The target is a DRTGG domain-containing protein from Spirochaetaceae, or possibly one domain of it, and the binder is a helical minibinder of 94 residues.

Target sequence: MSKKTKRLLDLCNSLGLVTFGGSDEQMNAEIFHVMACDLMSDVLTVDHDGFLLITSLASDQVARTADIVGAAGIVLVNGKKPQPALQTLAGQLGIPLLGTDLPCYEFCLALGRVYSEPLQAET

Starting binder: SSKELAEEAIISFLKYGDNEDLIDAFLILRDENISEKVIRDLLKHAIKYVEKDNDIKYVKAMAKLVKSFAKKYGSDEFKEVYKELKERLEKLEQ

Backbone model:
């Protein structure tokens, strides 16, 4: 993503995300960076606070990793529902947990359009 | 016990597993009520294996995990391990 930022709530509304957890204050977090990844070792290398983690993994390992690196939120793609342990741990750690029915590639494209001018995407 | 199972799992992964399995095992151990000494000893063994691969990704991931354990235990010994890993990362990035 460029220097342009959006709040997590704005992304949730623009993309029609399902909310599994997250307070109003947590949903106001600014998203500076996004990462789509299913390998937690790759996620652990991120040095950006306040990034959005996009993943198809629904287990509590996602929340543990997100907490360690300071992710601002988690989006589950492919219509994945969080395992109860993930939802509980994300809530305890104060990390918003969201979902979409879109596959990972299509979700990332939709997210990119939110950060760019839509006139080019409409033609 | 969970302590003995975690130790055996990590030793087995160091012999037969890959670095991804090792990272996942330590993510689980972070939430367990295991003594600082045991975690420190396991991390020292794991770091040797991660460094052999010359793969900066796993050294970075391991450094992040060690930093997380240092926050959990508040120990000067873990801060020293973290400093050693950072020095290793600097050499690998040259």
């Amino acid at each position: 993503m460029s220097k342009k930022t959006k709040r997590l709530l704005d992304l949730c509304n623009s993309l029609g995300l399902v909310t599994f957890g997250g307070s109003d204050e947590q949903m106001n977090a600014e998203i500076f960076h996004v990462m789509a990844c299913d390998l937690m070792s790759d996620v652990l290398t991120v040095d950006h606070d306040g990034f959005l983690l996009i993943t198809s993994l629904a287990s509590d390992q996602v929340a543990r990793t997100a907490d360690i690196v300071g992710a601002a939120g988690i989006v589950l793609v492919n219509g994945k529902k969080p395992q109860p342990a993930l939802q509980t741990l994300a809530g305890q750690l104060g990390i918003p947990l969201l979902g979409t029915d879109l596959p990972c590639y299509e979700f990332c494209l939709a997210l990119g359009r939110v950060y760019s001018e839509p006139l080019q995407a409409e033609t | 016990s969970s302590k003995e199972l975690a130790e055996e799992a990590i030793i087995s992964f160091l012999k037969y597993g890959d670095n991804e399995d090792l990272i996942d095992a330590f993510l689980i151990l972070r939430d367990e009520n295991i003594s600082e000494k045991v975690i420190r000893d396991l991390l020292k063994h794991a770091i040797k294996y991660v460094e052999k691969d010359n793969d900066i990704k796993y050294v970075k991931a391991m450094a992040k995990l060690v930093k997380s354990f240092a926050k959990k235990y508040g120990s000067d010994e873990f801060k020293e391990v973290y400093k050693e890993l950072k020095e290793r990362l600097e050499k690998l990035e040259q």

The site is mostly helical. Target residues L39, M40, L44, V46, I68, V69 and L89 provide hydrophobic surface, S41, T45, Q61 and T65 are polar, and D42, D47, R64 and D67 carry charge. The binder faces it with helices 2 and 4.

All structures and outcomes here are computed, not measured. Every mutation is in the binder, and each variant is built on and compared with the incumbent, the best design so far.

## Variant 1

L27->Y + Y58->L + K60->T replaces residues that rest on the target's M40 and Q61, S41, and T45, respectively. The combination is predicted to reduce affinity. No reliable pose emerges. Tyrosine may be too bulky at 27, but any of the three could be responsible.

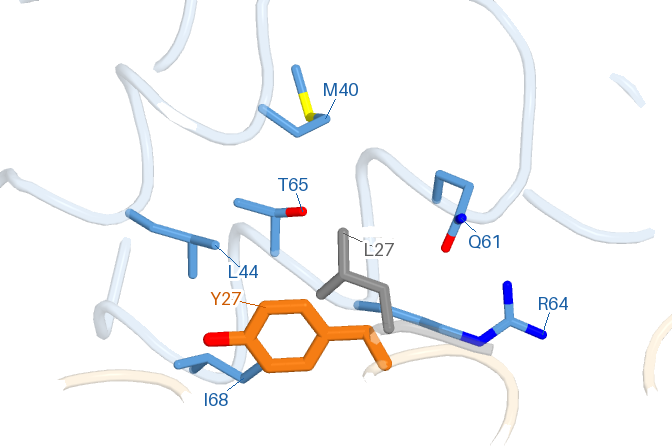
L27->Y laid onto the earlier pose near target M40, L44 and Q61, with the old side chain gray, the new one orange and target residues blue. Throughout, dashed lines are the polar contacts of just the one model drawn; some don't hold up in repeat predictions, and the text doesn't count them.

## Variant 2

L27->F + L65->E changes the leucine against target M40 and Q61 and the one against target L44. This binder is expected to bind more weakly. Its placement is uncertain; a ring at 27 may fit poorly, and a carboxylate is an unlikely partner for L44.

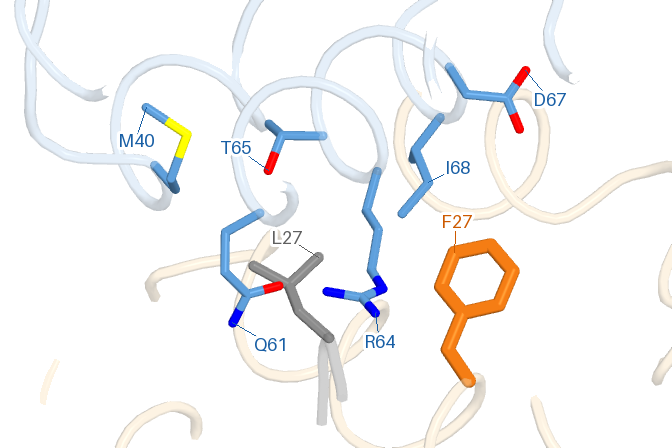
L27->F laid onto the earlier pose near target M40, Q61 and I68.

## Variant 3

L27->I alone alters the side chain lying on target M40 and Q61. In the prediction it looks like a far better binder, and it becomes the incumbent.

I27 leaves M40, keeps Q61, and reaches target L44, I68 and R64. Isoleucine is the same size as leucine but branches nearer the backbone, which probably suits this hydrophobic patch better. The gain comes even though binder A61 loses target S41 and binder K64 loses its salt bridge to target D47.

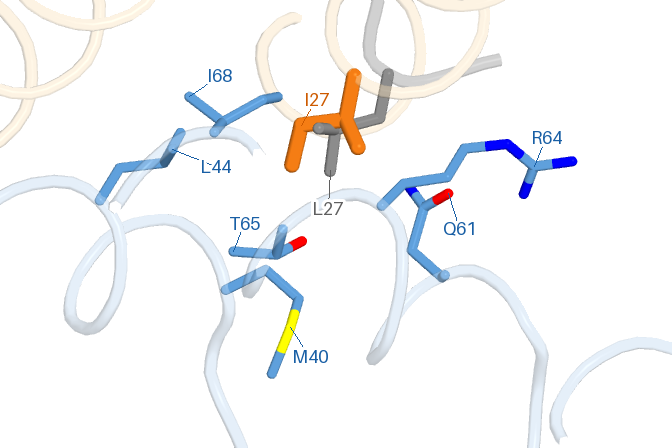
L27->I among target M40, L44, Q61, R64 and I68.

## Variant 4

In E20->F + R30->N, the glutamate touches target L39 and hydrogen-bonds to S41, while the arginine pairs with target D67 and leans on I68. The pair greatly weakens predicted affinity, leaving no dependable pose. Phenylalanine cannot supply that hydrogen bond, nor asparagine the salt bridge, so either loss could matter.

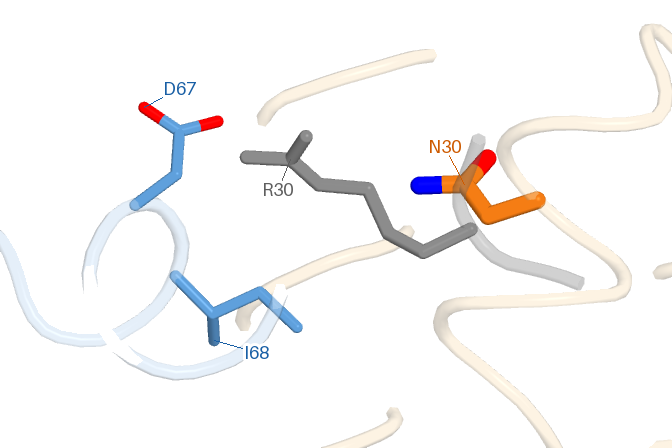
R30->N laid onto the earlier pose beside target D67 and I68.

## Variant 5

E20->D shortens the acid that meets target L39 and S41. The change is computed to reduce affinity. D20 keeps both the packing and the hydrogen bond, so the contacts do not explain the drop.

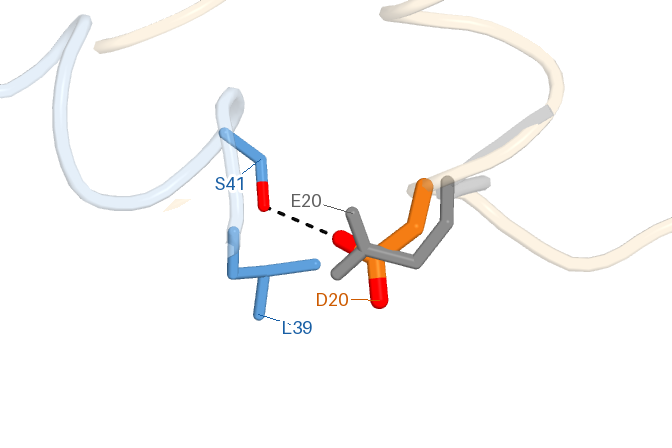
E20->D beside target L39 and S41.

## Variant 6

Y16->K + I28->A + L65->V changes a residue with no stable target contact, one grazing target Q61 and R64, and one seated on target L44. The binder is predicted to bind about as strongly as before, and the incumbent stays.

V65 hardly reaches L44, and binder R30 comes off target I68. Meanwhile, binder E20 gains a hydrogen bond to the backbone of target S41, binder A61 returns to S41, and binder K64 regains target D47. Gains and losses may cancel.

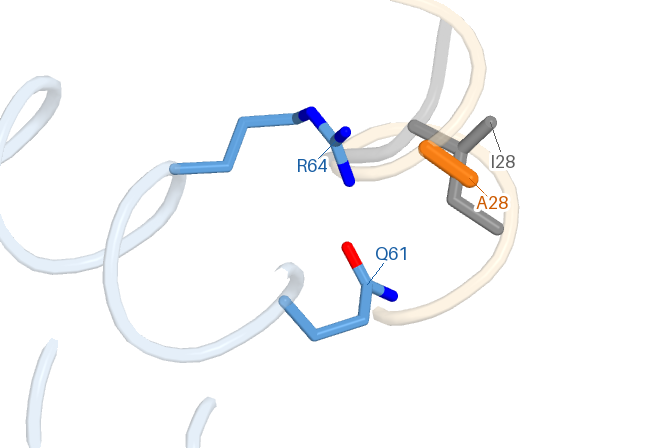
I28->A near target Q61 and R64.

## Variant 7

K57->H replaces a lysine that packs against target S41 and D42, hydrogen-bonding to the serine and forming a salt bridge with the aspartate. It looks like a worse binder in the model.

H57 touches and hydrogen-bonds to both, and binder E20 and A61 add contacts to S41, but the salt bridge is gone. Histidine is mostly neutral, which suggests that the charge opposite D42 matters.

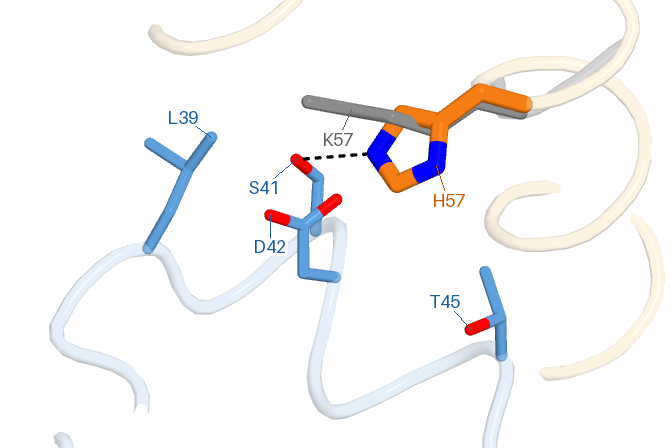
K57->H beside target S41 and D42.

## Variant 8

Of the residues in I28->A + A46->T + E93->L, only I28 meets the target, brushing Q61 and R64. The set sharply weakens predicted affinity. No trustworthy pose results, and so little original contact offers no clear explanation.

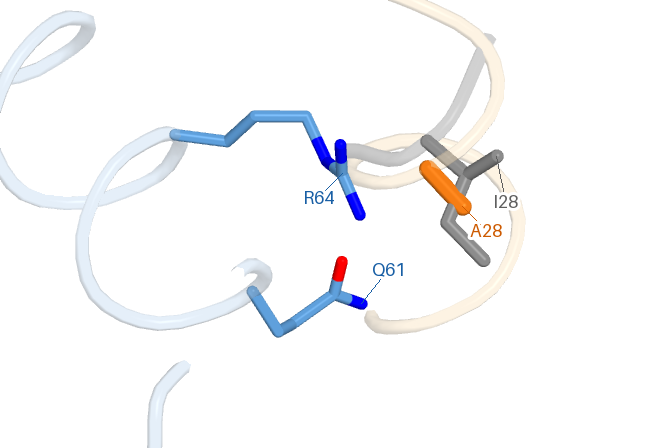
I28->A near target Q61 and R64.

## Variant 9

E93->L alone changes a helix 5 residue with no lasting target contact. It is modelled as strongly affinity-reducing.

L93 also stays clear of the target, and the only loss is binder E20's packing on target L39, which hardly explains so large a fall. An indirect effect on the binder's fold is possible. This mutation could account for the previous outcome too.

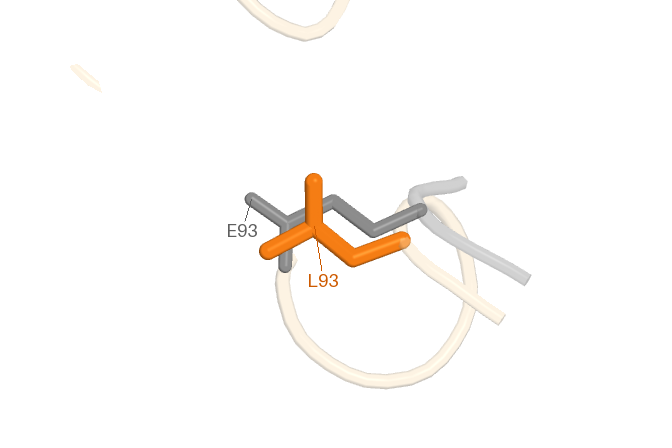
E93->L, with no target residue close enough to draw.

## Variant 10

L65->V alone shortens the side chain resting on target L44. The binder is now expected to bind much more weakly. Valine only skims L44, so leucine's reach seems important. The same mutation sits in the roughly neutral variant 6, where the accompanying changes apparently offset it.

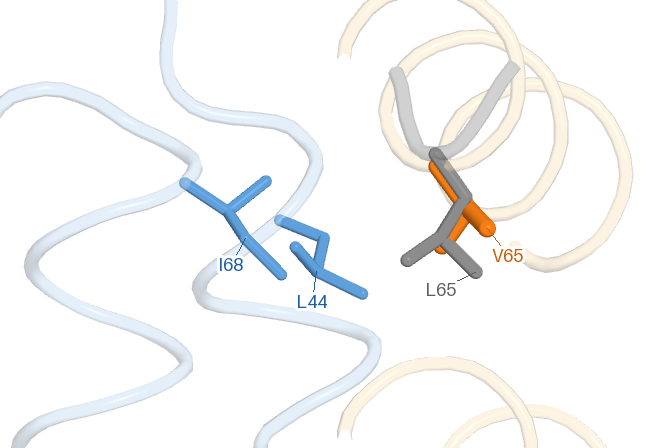
L65->V near target L44 and I68.

## Variant 11

In D24->Y + D31->E, D24 makes a backbone hydrogen bond to target Q61, and D31 packs and forms a salt bridge with target R64. The variant looks far worse than the incumbent in the prediction.

Y24 settles on target M40 without the Q61 bond. E31 still touches R64 but loses the salt bridge and brings its charge near target D67, probably a repulsive approach. Binder I27 also loses Q61, and binder K60 loses target T45. The two mutations cannot be separated.

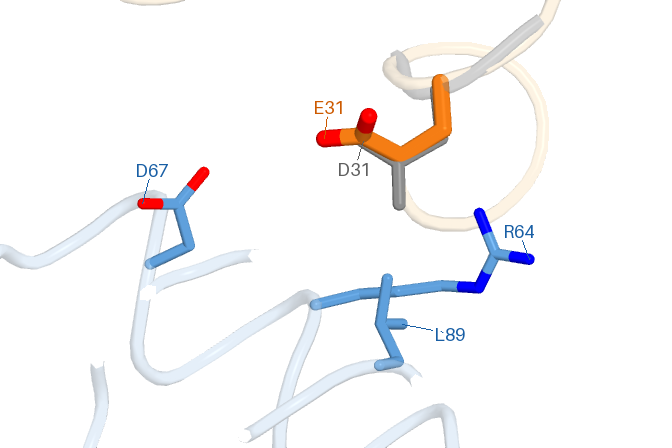
D31->E near target R64 and D67.

## Variant 12

Y58->H + K64->W changes a tyrosine that only brushes target S41 and a lysine that lies on target L44 and hydrogen-bonds to the backbone of L44 and V46. Predicted affinity falls steeply, with no convincing pose. A rigid indole is unlikely to reproduce those bonds, though H58 may contribute.

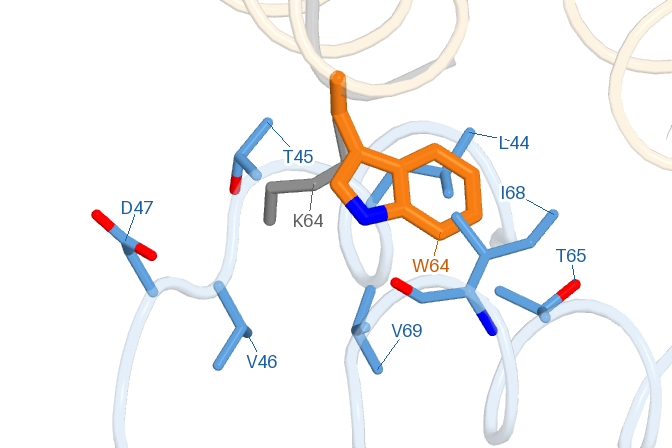
K64->W laid onto the earlier pose near target L44, V46 and D47.

## Variant 13

I27->S + K64->H + L65->V alters three residues that all touch target L44, with I27 also meeting Q61, R64 and I68, and K64 bonding to the target backbone. The combination is computed to reduce affinity greatly. The pose is unresolved, plausibly because shorter side chains leave L44 poorly covered.

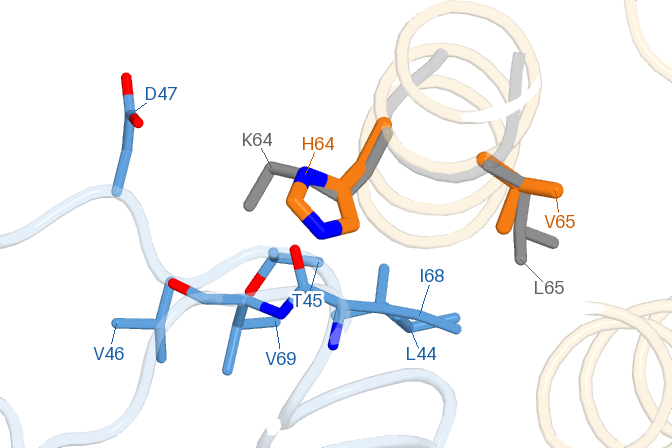
K64->H + L65->V laid onto the earlier pose near target L44, V46 and I68.

## Variant 14

D24->H + I27->E replaces the residue whose backbone bonds to target Q61 and the isoleucine against target L44, Q61, R64 and I68. This binder is predicted to bind far more weakly. It has no reliable placement. Burying an acid against L44 and I68 should be costly, although H24's share is unknown.

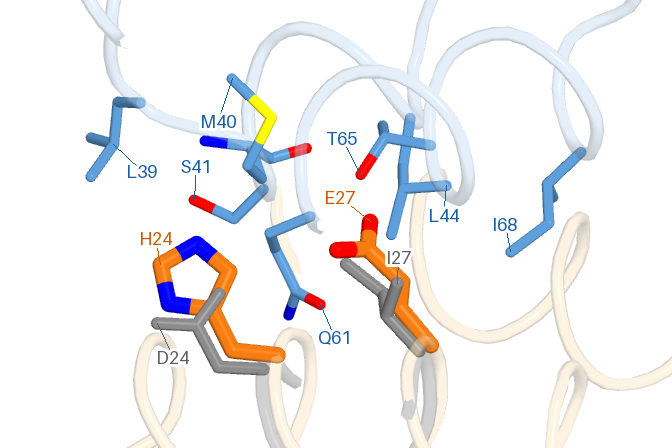
D24->H + I27->E laid onto the earlier pose near target M40, L44, Q61 and I68.

## Variant 15

D41->A removes a charge from binder helix 3, where it has no steady target partner. The modelled variant looks like a worse binder.

A41 makes no stable contact either, but the interface shifts. Binder D24 trades its backbone bond to target Q61 for a side-chain one, binder I28 and E32 bond to target R64, and I27 loses target Q61 and I68. The lost packing may outweigh the new polar contacts.

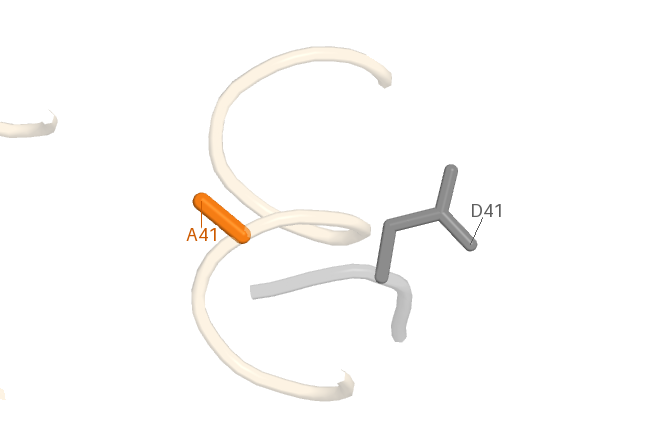
D41->A, with the old binder laid onto the new pose and no target residue close enough to draw.

## Variant 16

In I23->L + I27->F + L65->A, I23 rests on target S41, I27 on the patch around target L44 and I68, and L65 on L44. Together they greatly weaken predicted affinity, and no credible pose is found. Alanine shortens position 65 even more than valine, and the other two may add a mismatch in shape.

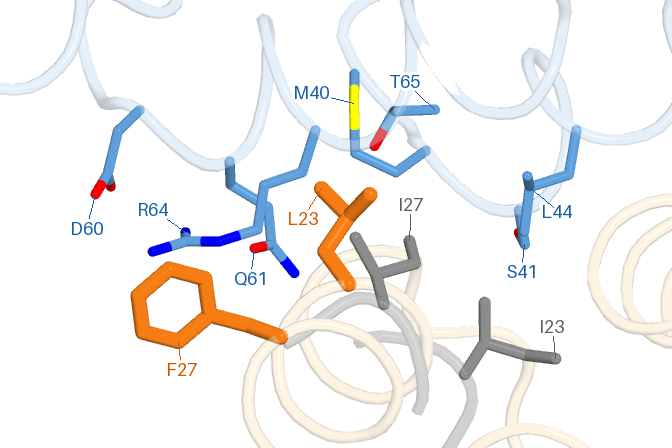
I23->L + I27->F laid onto the earlier pose near target M40, S41, L44 and Q61.

## Variant 17

S12->K + I28->A changes a helix 1 serine with no steady target contact and the isoleucine grazing target Q61 and R64. The pair is predicted to enhance affinity, and this variant becomes the incumbent.

K12 stays off the target. A28 makes a backbone hydrogen bond to Q61, and binder R30 now packs against R64, while binder K60 loses target T45. A smaller residue may let helix 2 settle closer, but I28->A does not produce this bond in variant 6 and is never tested alone.

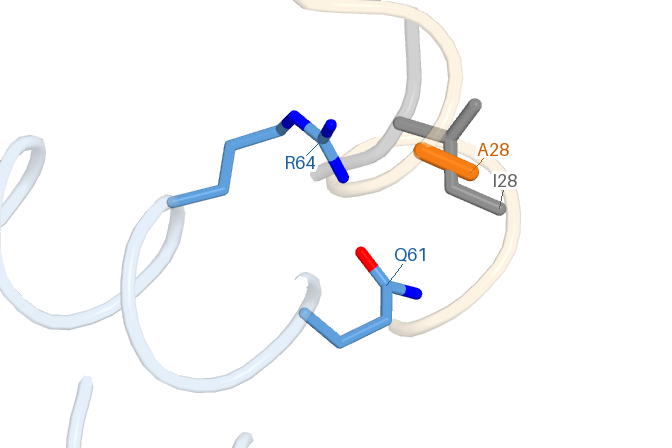
I28->A near target Q61 and R64.

## Variant 18

I23->T changes the residue packed against target S41. The binder is expected to bind much more weakly, and its pose becomes uncertain. Threonine keeps the branching but is smaller and polar, so hydrophobic bulk seems to be needed here, even opposite a serine.

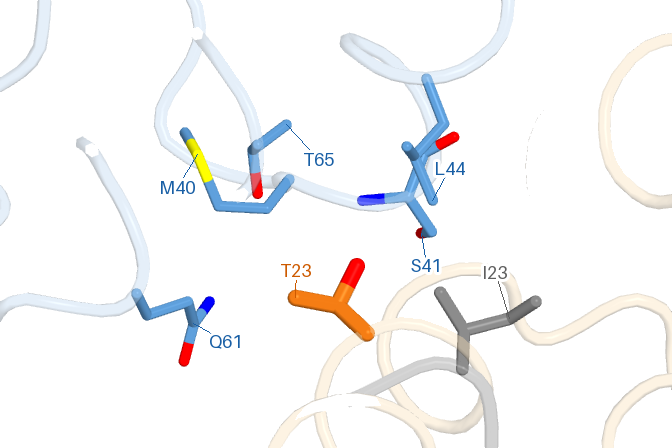
I23->T near target M40, S41 and L44.

## Variant 19

E20->D + M62->Y + D76->K changes the acid at target L39 and S41, plus residues in helices 4 and 5 that lack stable target contacts. The prediction makes it a better binder, and it becomes the incumbent.

D20 keeps the same partners, and neither Y62 nor K76 engages the target. Binder K60 regains target T45, while binder R30 comes close to the like charge of target R64. Since E20->D alone is unfavorable on an earlier incumbent, the other mutations or the changed background probably matter, but the contacts do not show how.

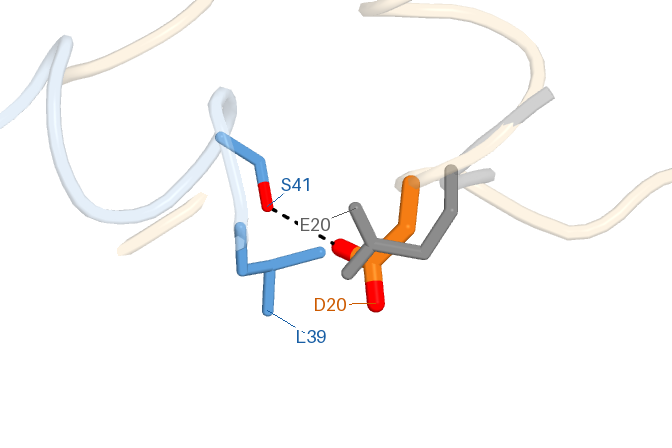
E20->D beside target L39 and S41.

## What the target wants

The best design is variant 19, which carries S12->K + E20->D + L27->I + I28->A + M62->Y + D76->K. It has a confidently modelled interface and is predicted to bind far better than the start.

Final binder: SSKELAEEAIIKFLKYGDNDDLIDAFIALRDENISEKVIRDLLKHAIKYVEKDNDIKYVKAYAKLVKSFAKKYGSKEFKEVYKELKERLEKLEQ

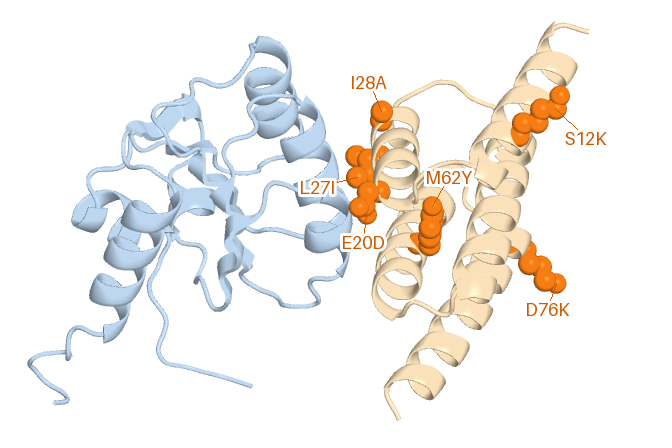
The final complex, with the target pale blue, the binder pale orange and side chains that differ from the start as orange spheres.

The predictions favor aliphatic packing at the center: binder I27 against target L44 and I68, a full-length leucine at binder 65 on L44, and isoleucine at binder 23 against target S41. These positions have the clearest support from single mutations, along with binder K57, whose charge faces target D42.

Around them, the favored design keeps an acid at binder 20 bonded to target S41, binder R30 paired with target D67, binder D31 with target R64, and binder K64 reaching the backbone of target L44 and V46. Binder D24 and A28 make backbone bonds to target Q61. Evidence for these choices comes mostly from combined mutations.

The predictions argue against shortening binder 23 or 65 and against removing the charge at 57. Aromatic or polar residues at 27 also fare poorly, though always alongside other changes. Positions off the interface need care too, since D41->A and E93->L each lower predicted affinity without steadily touching the target.